# Minibinder design against a Chitinophagaceae rod shape-determining protein

The target is a rod shape-determining protein from Chitinophagaceae, possibly a single domain of it.

Target sequence: MFKLKSIYIKIKRNHVEVTDLNTGETVTQQAIRPFSSVRNVVSSFNPANETIQSALEKLGLKGRSFLSKMNILIQQLEGLEGGLSDIEKRALRDLAEMAGANKVFILEQTEPLSAEVALAYLKEM

Starting minibinder: DPFAGLSRDELAALMAIAALILRRMEESGGGTAESRARLMPIIRPLIRPLRRLQEEDYRRRRRQ

Computed backbone of the complex, before any changes:
Amino acid sequence: MFKLKSIYIKIKRNHVEVTDLNTGETVTQQAIRPFSSVRNVVSSFNPANETIQSALEKLGLKGRSFLSKMNILIQQLEGLEGGLSDIEKRALRDLAEMAGANKVFILEQTEPLSAEVALAYLKEM
Amino acid sequence: DPFAGLSRDELAALMAIAALILRRMEESGGGTAESRARLMPIIRPLIRPLRRLQEEDYRRRRRQ
């Protein structure tokens, strides 16, 4: 039995979607405190983290003893003209680590993956 | 390996194109199960090289 969770986090302006790839359950969470600005999708770290944590709580994943045992695929869906900057990539990685990631994978494209492809992305050796 | 020698940007572009094709096929309501069976063998070999190059790039930047 796997004790490691596979999680897919999609972020756009003031909006987060989190999918537990093992069950297929998806939670959409609108930010109560805005985290985006005109320039950056993730402009305020703490409100973005709170939004992700709220979605994880609804999935039953917050506060679990397995926090360091998640593999997380994280994707910014907007503002990628010219690619993600180093600051944007660092923010995404830090958000995934705060969510409890054991390993973090950043998907640098706007097109979202289906759950099947996202799971394959995380499980390929 | 049909993808041997491709750069990080080329692999990412192929992944994005494949993901786009799958989404458009699903939106049109076509035979998604059979279409997925045709595309997954193309997508799956892209995953590990892309992840490895992204992880190597990240580790290099963090050491600076």

All structures and effects on binding here come from computation, and none has been measured.

## Positions along the two binder helices

Step 1 is R8F/R23Q/R61N. Taken as a set, these changes appear to disfavor binding in the prediction. They remove positive charge at binder positions 8 and 23 in helix 1 and position 61 in helix 2. Neither the start nor the variant is placed reliably on the target, so contacts cannot explain the loss. The start remains the working design.

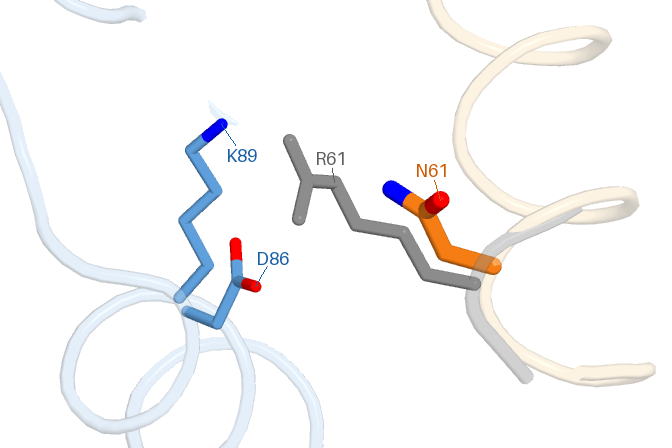
R61N with target D86 and K89; in close-ups, the old side chain is gray, the new one orange and target residues blue. Dashes in these pictures mark polar contacts in a single prediction; the text follows the consensus of the predictions, so the two can differ.

Step 2 is R61Y/R62E. Predicted affinity relative to the working design falls. The end of helix 2 trades arginines for an aromatic ring and an acid, but the binding mode stays uncertain, and the pair is dropped.

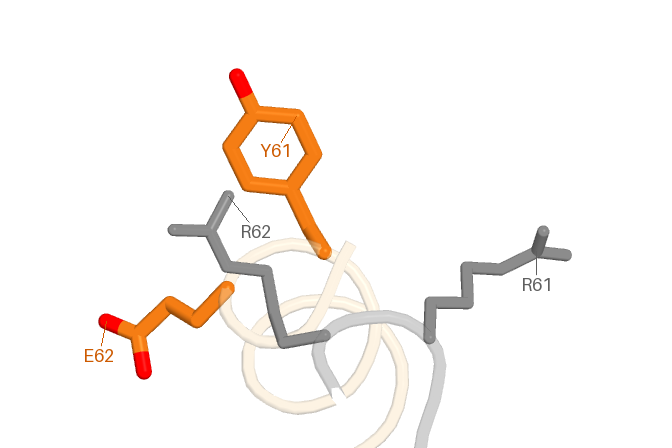
R61Y/R62E, with the old binder laid onto the new pose and no target residue close enough to draw.

Step 3 is R51Q. One would expect this variant to bind more weakly than the working design. Glutamine keeps this helix 2 position polar while removing its charge. With no trustworthy complex to show why that matters, R51 stays.

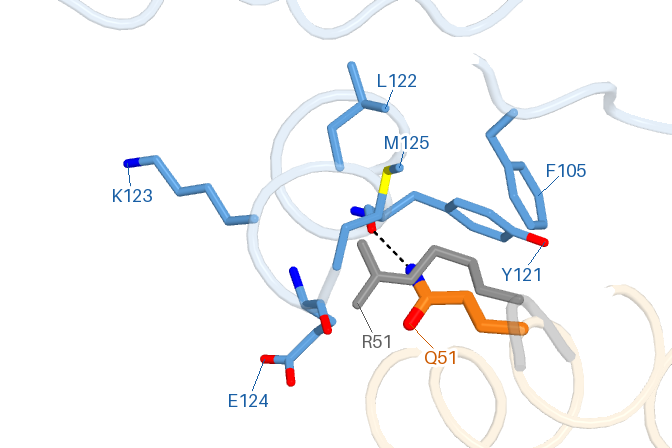
R51Q with target F105, Y121, E124 and M125.

Step 4 is A12W/L20D/R44D. Following these changes, the binder is predicted to bind more weakly. Helix 1 receives a bulky ring and an acid, and helix 2 a charge reversal. The docking remains unresolved, and none of the changes is kept.

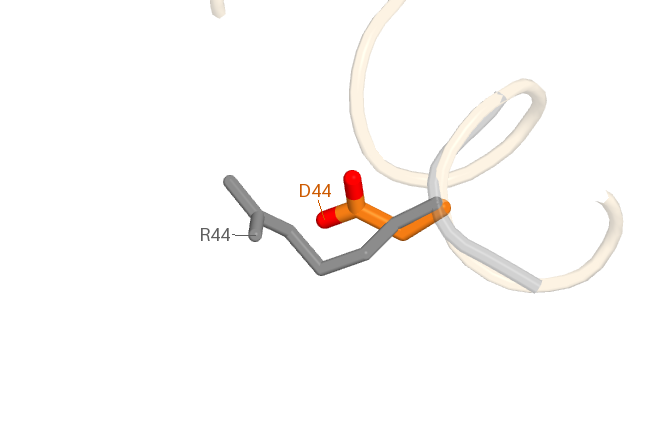
R44D, with the old binder laid onto the new pose and no target residue within drawing range.

Step 5 is R44D/R51L. The variant binds worse in the model. Helix 2 exchanges arginines for an acid and a hydrophobic side chain, again without a dependable interface to interpret. Both are set aside.

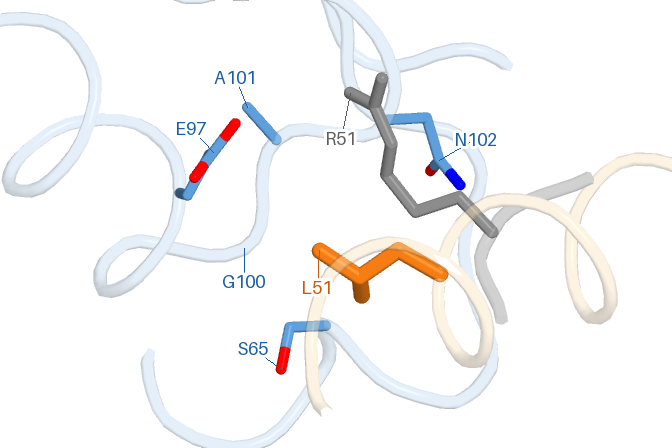
R51L with target S65, E97, G100, A101 and N102, the old binder laid onto the new pose.

Step 6 is Y58I/R61K. Of the working design and this variant, the better predicted binder is the working design. Helix 2 loses an aromatic ring at 58 and keeps its charge at 61, but the placement is too uncertain to suggest a cause.

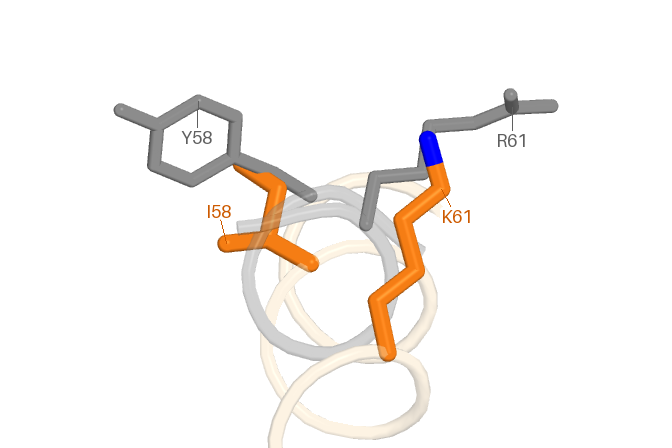
Y58I/R61K, with the old binder laid onto the new pose and no target residue near enough to show.

Step 7 is L20Q/I47F/E55L. Together, these changes appear to disfavor modelled binding. Helix 1 becomes more polar and helix 2 more hydrophobic, with no well-defined complex emerging. The starting sequence carries on unchanged.

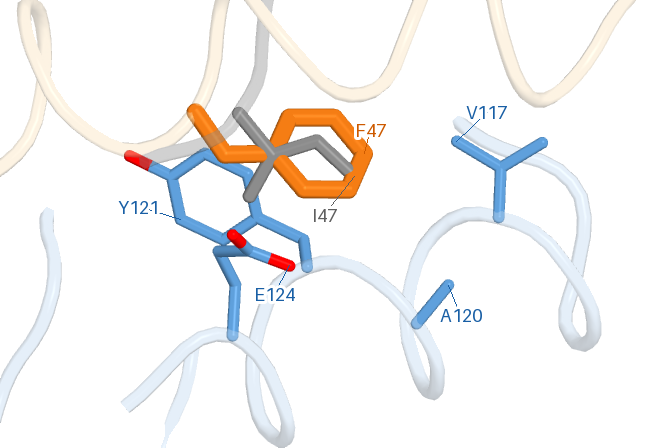
I47F with target V117, A120, Y121 and E124.

## The middle of each helix and the connecting loop

Step 8 is S7N/A12Q/M15L. Computed affinity relative to the working design rises. The binder now has a credible position on the target. Binder Q12 rests against target E108 and hydrogen-bonds to Q109, while binder L15 lies against target Y121. N7, in the loop before helix 1, makes no consistent contact.

Glutamine offers polar reach that alanine lacks, and leucine suits an aromatic surface. Either could help settle helix 1, though their effects are not separated. All three changes enter the working design.

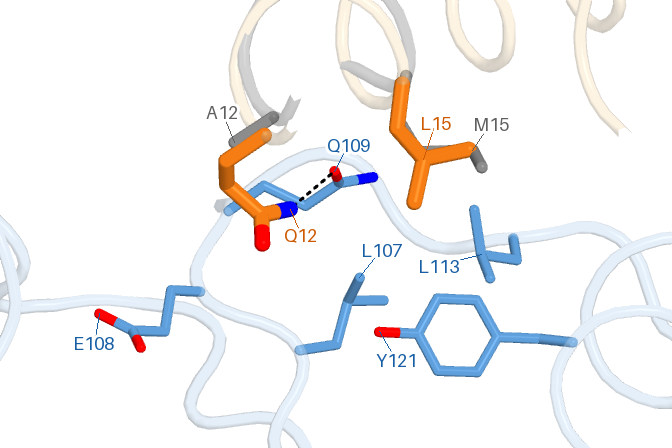
A12Q/M15L with target L107, E108, Q109, L113 and Y121.

Step 9 is A16F/Q54H. One would expect this variant to bind far more weakly than the working design. Beforehand, binder A16 sits against target Q109 and hydrogen-bonds to it through its own backbone. Binder Q54, in helix 2, hydrogen-bonds to the backbone of target strand residue I106.

Afterwards, the model can no longer place the binder reliably. Phenylalanine may crowd a close approach, or histidine may fail to reproduce glutamine's bonding geometry. Both changes are discarded.

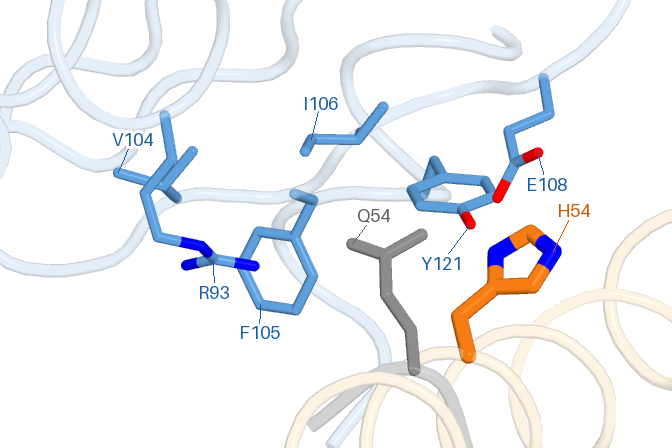
Q54H with target R93, V104, F105, I106, E108 and Y121.

Step 10 is A19I/R51I. With these changes, the binder is predicted to bind more strongly. In helix 1, A19 only grazes target E111, P112 and L113, whereas I19 nestles against L113 and V117. In helix 2, I51 keeps the contacts R51 made with target F105 and Y121 and leans on E124, giving up hydrogen bonds to the Y121 and E124 backbones.

Elsewhere, binder R48 comes against target E124 and binder Q54 against F105. Binder Q12 loses its packing with E108, R44 its salt bridge to E124, and R48 its hydrogen bond to the M125 backbone. Better nonpolar fit plausibly outweighs these losses. However, leucine at 51 was part of a poorer variant on the starting sequence, so hydrophobicity there is no guarantee. Both isoleucines are kept.

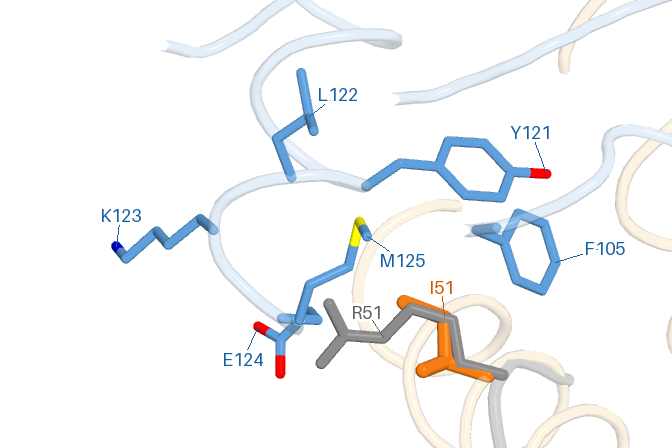
R51I with target F105, Y121, E124 and M125.

Step 11 is G31A. This variant binds better in the model and becomes the working design. Position 31 lies in the loop between the binder's helices, and neither residue touches the target consistently. Alanine may restrain a flexible turn, but the contacts do not explain the gain.

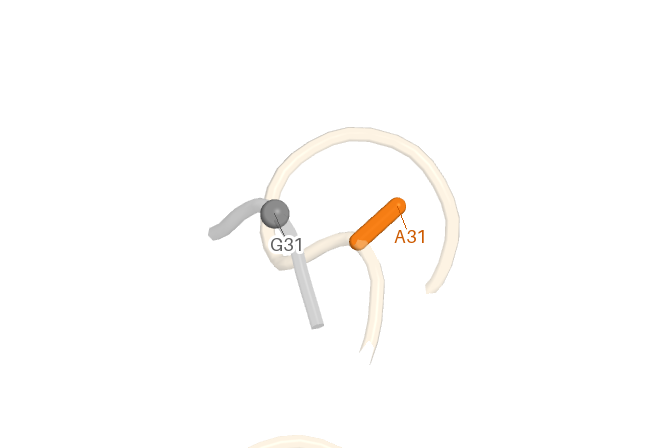
G31A, with no target residue close enough to draw.

Step 12 is Q12R/I19H/Q54D. Between the working design and this variant, the prediction favors the working design by a wide margin. Binder R12 stays against target E108, replacing a hydrogen bond to its backbone with a salt bridge. H19 retains the isoleucine's contacts with target L113, V117 and Y121 and adds a hydrogen bond to Y121.

Binder D54 still touches target F105, but loses the packing and backbone hydrogen bond at I106 and brings negative charge near E108. Binder M40 and R44 also lose contact with target E116, and R48 its packing with E124. The new polar bonds seem unable to compensate, and histidine may suit the nonpolar patch poorly. Nothing is carried forward.

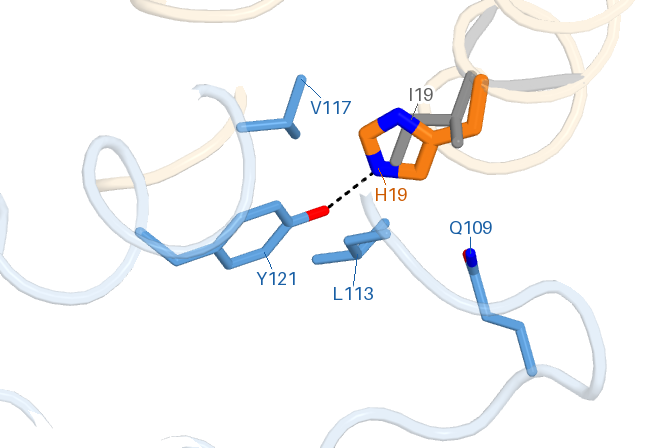
I19H with target Q109, L113, V117 and Y121.

Step 13 is L15Y/I19V. As a pair, these changes appear to disfavor predicted binding strongly. In the working design, binder L15 and I19 both meet target Y121, with I19 also covering L113 and V117. The variant has no dependable binding mode. Tyrosine may be too large or valine too short, suggesting that this face of helix 1 is sensitive to shape. L15 and I19 stay.

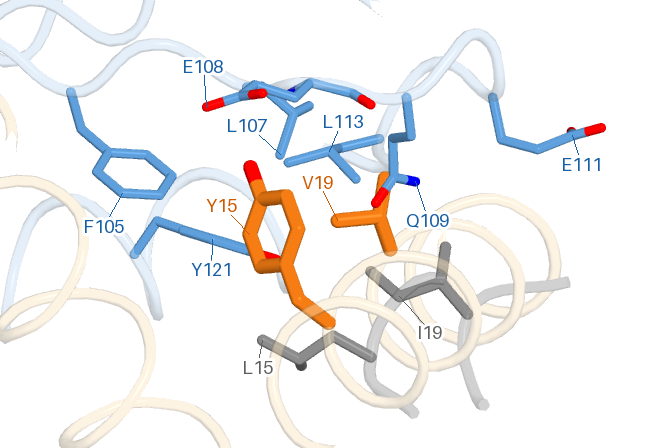
L15Y/I19V laid onto the earlier design's pose, with target F105, L107, E108, Q109, E111, L113 and Y121.

## Helix ends, loops and the strand contact

Step 14 is R8K/P45A/Y58R. Predicted affinity relative to the working design rises. Binder K8, like the arginine before it, sits near the positive target K89, but it also forms a salt bridge with E108. Binder R58 keeps the tyrosine's packing against target R93, though it loses a hydrogen bond to E97 and puts like charges together. Position 45 has no regular target contact either way.

Other contacts disappear too: binder I19 with target L113, R44 with E116, and L50 with F105. The gain might come from the new salt bridge or from removing a proline from helix 2, but the contacts explain it only partly. All three changes are adopted.

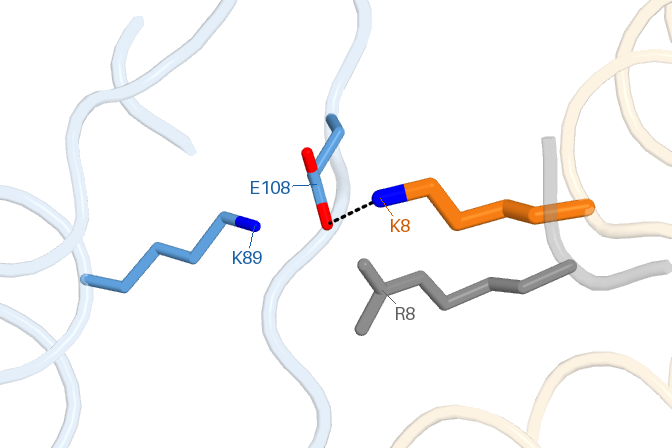
R8K with target K89 and E108.

Step 15 is G30E/P49A/Q54D. One would expect much weaker binding than with the working design. Binder G30, in the connecting loop, and P49, in helix 2, have no lasting target contacts, while Q54 engages target F105 and I106. The variant's placement becomes unreliable. Losing the glutamine is a plausible cause, although the other changes could alter the binder's shape. The set is dropped.

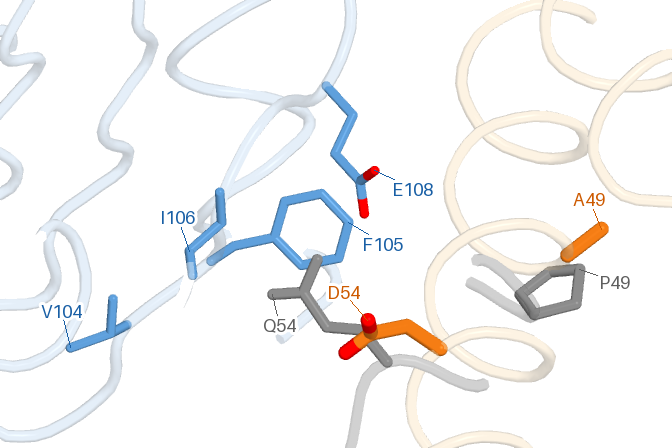
P49A/Q54D with target V104, F105, I106 and E108.

Step 16 is L20A/Q54D. The variant binds far worse in the model. Binder position 20, in helix 1, stays clear of the target. D54 touches target F105 but loses both packing and hydrogen bonding at I106, while binder I43 gains a contact with target V117.

Aspartate is shorter than glutamine and has no amide to donate a hydrogen bond, which may leave the strand backbone without a partner. L20A could also weaken the binder's own packing. Neither change is kept.

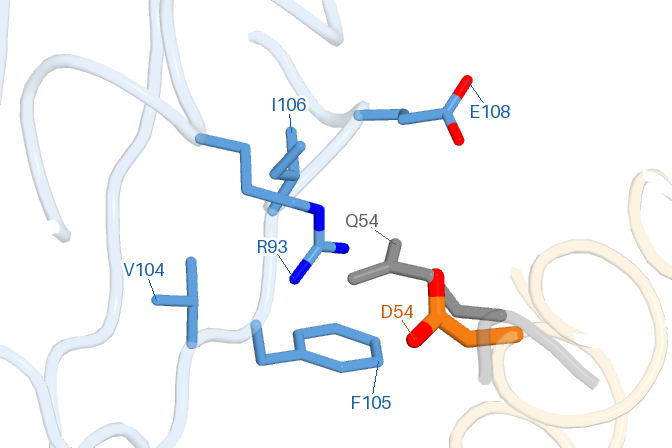
Q54D with target R93, V104, F105, I106 and E108.

Step 17 is G5D/S35A. Of the working design and this variant, neither is clearly the better predicted binder. Position 5, in the opening loop, and position 35, in helix 2, make no sustained target contact before or after. Binder L50 regains its contact with target F105 without an evident benefit, and the working design stays as it is.

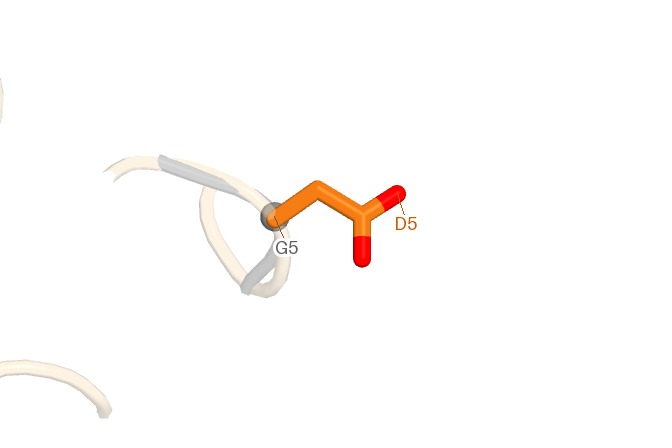
G5D, with no target residue within drawing range.

## The interface as a whole

The best design is the one from step 14, carrying S7N/R8K/A12Q/M15L/A19I/G31A/P45A/R51I/Y58R. It is predicted to bind far better than the start, with a confidently modelled interface.

Final minibinder: DPFAGLNKDELQALLAIAILILRRMEESGGATAESRARLMPIIRALIRPLIRLQEEDRRRRRRQ

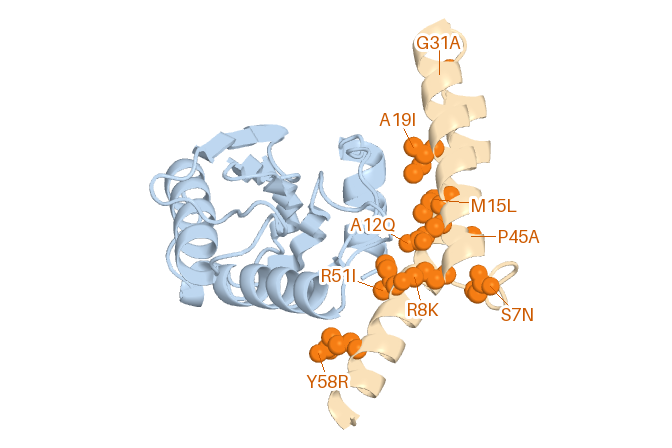
The whole final complex, with the target pale blue, the binder pale orange and side chains that differ from the start as orange spheres.

The predictions favor medium-sized aliphatic side chains over the target's F105 and its helix from V117 to E124. Binder L15 meets Y121, I19 meets V117, I47 lies across A120, Y121 and E124, and I51 meets F105, E124 and M125. They also favor glutamine at binder position 54, against target F105 and bonded to the I106 backbone. Every variant replacing it fares far worse, though always alongside other changes.

Around this core, the modelled interface pairs basic binder residues with target acids: K8 with E108, R23 with E111, R36 with E116, R48 with E124 and R61 with D86. Binder M40 also rests against target E116. Some like-charge neighbors appear tolerable, since binder K8, E26 and R58 sit near target K89, E116 and R93, respectively. Away from the target, alanine is favored over glycine at binder position 31.

The predictions argue most against aspartate or histidine at binder position 54. More tentatively, since each is tested only in combination, they disfavor aromatic bulk at 15 or 16 and histidine or valine in place of I19. Overall, they favor a closely fitted nonpolar core, an amide reaching the target's strand backbone, and positive charges placed against its acids.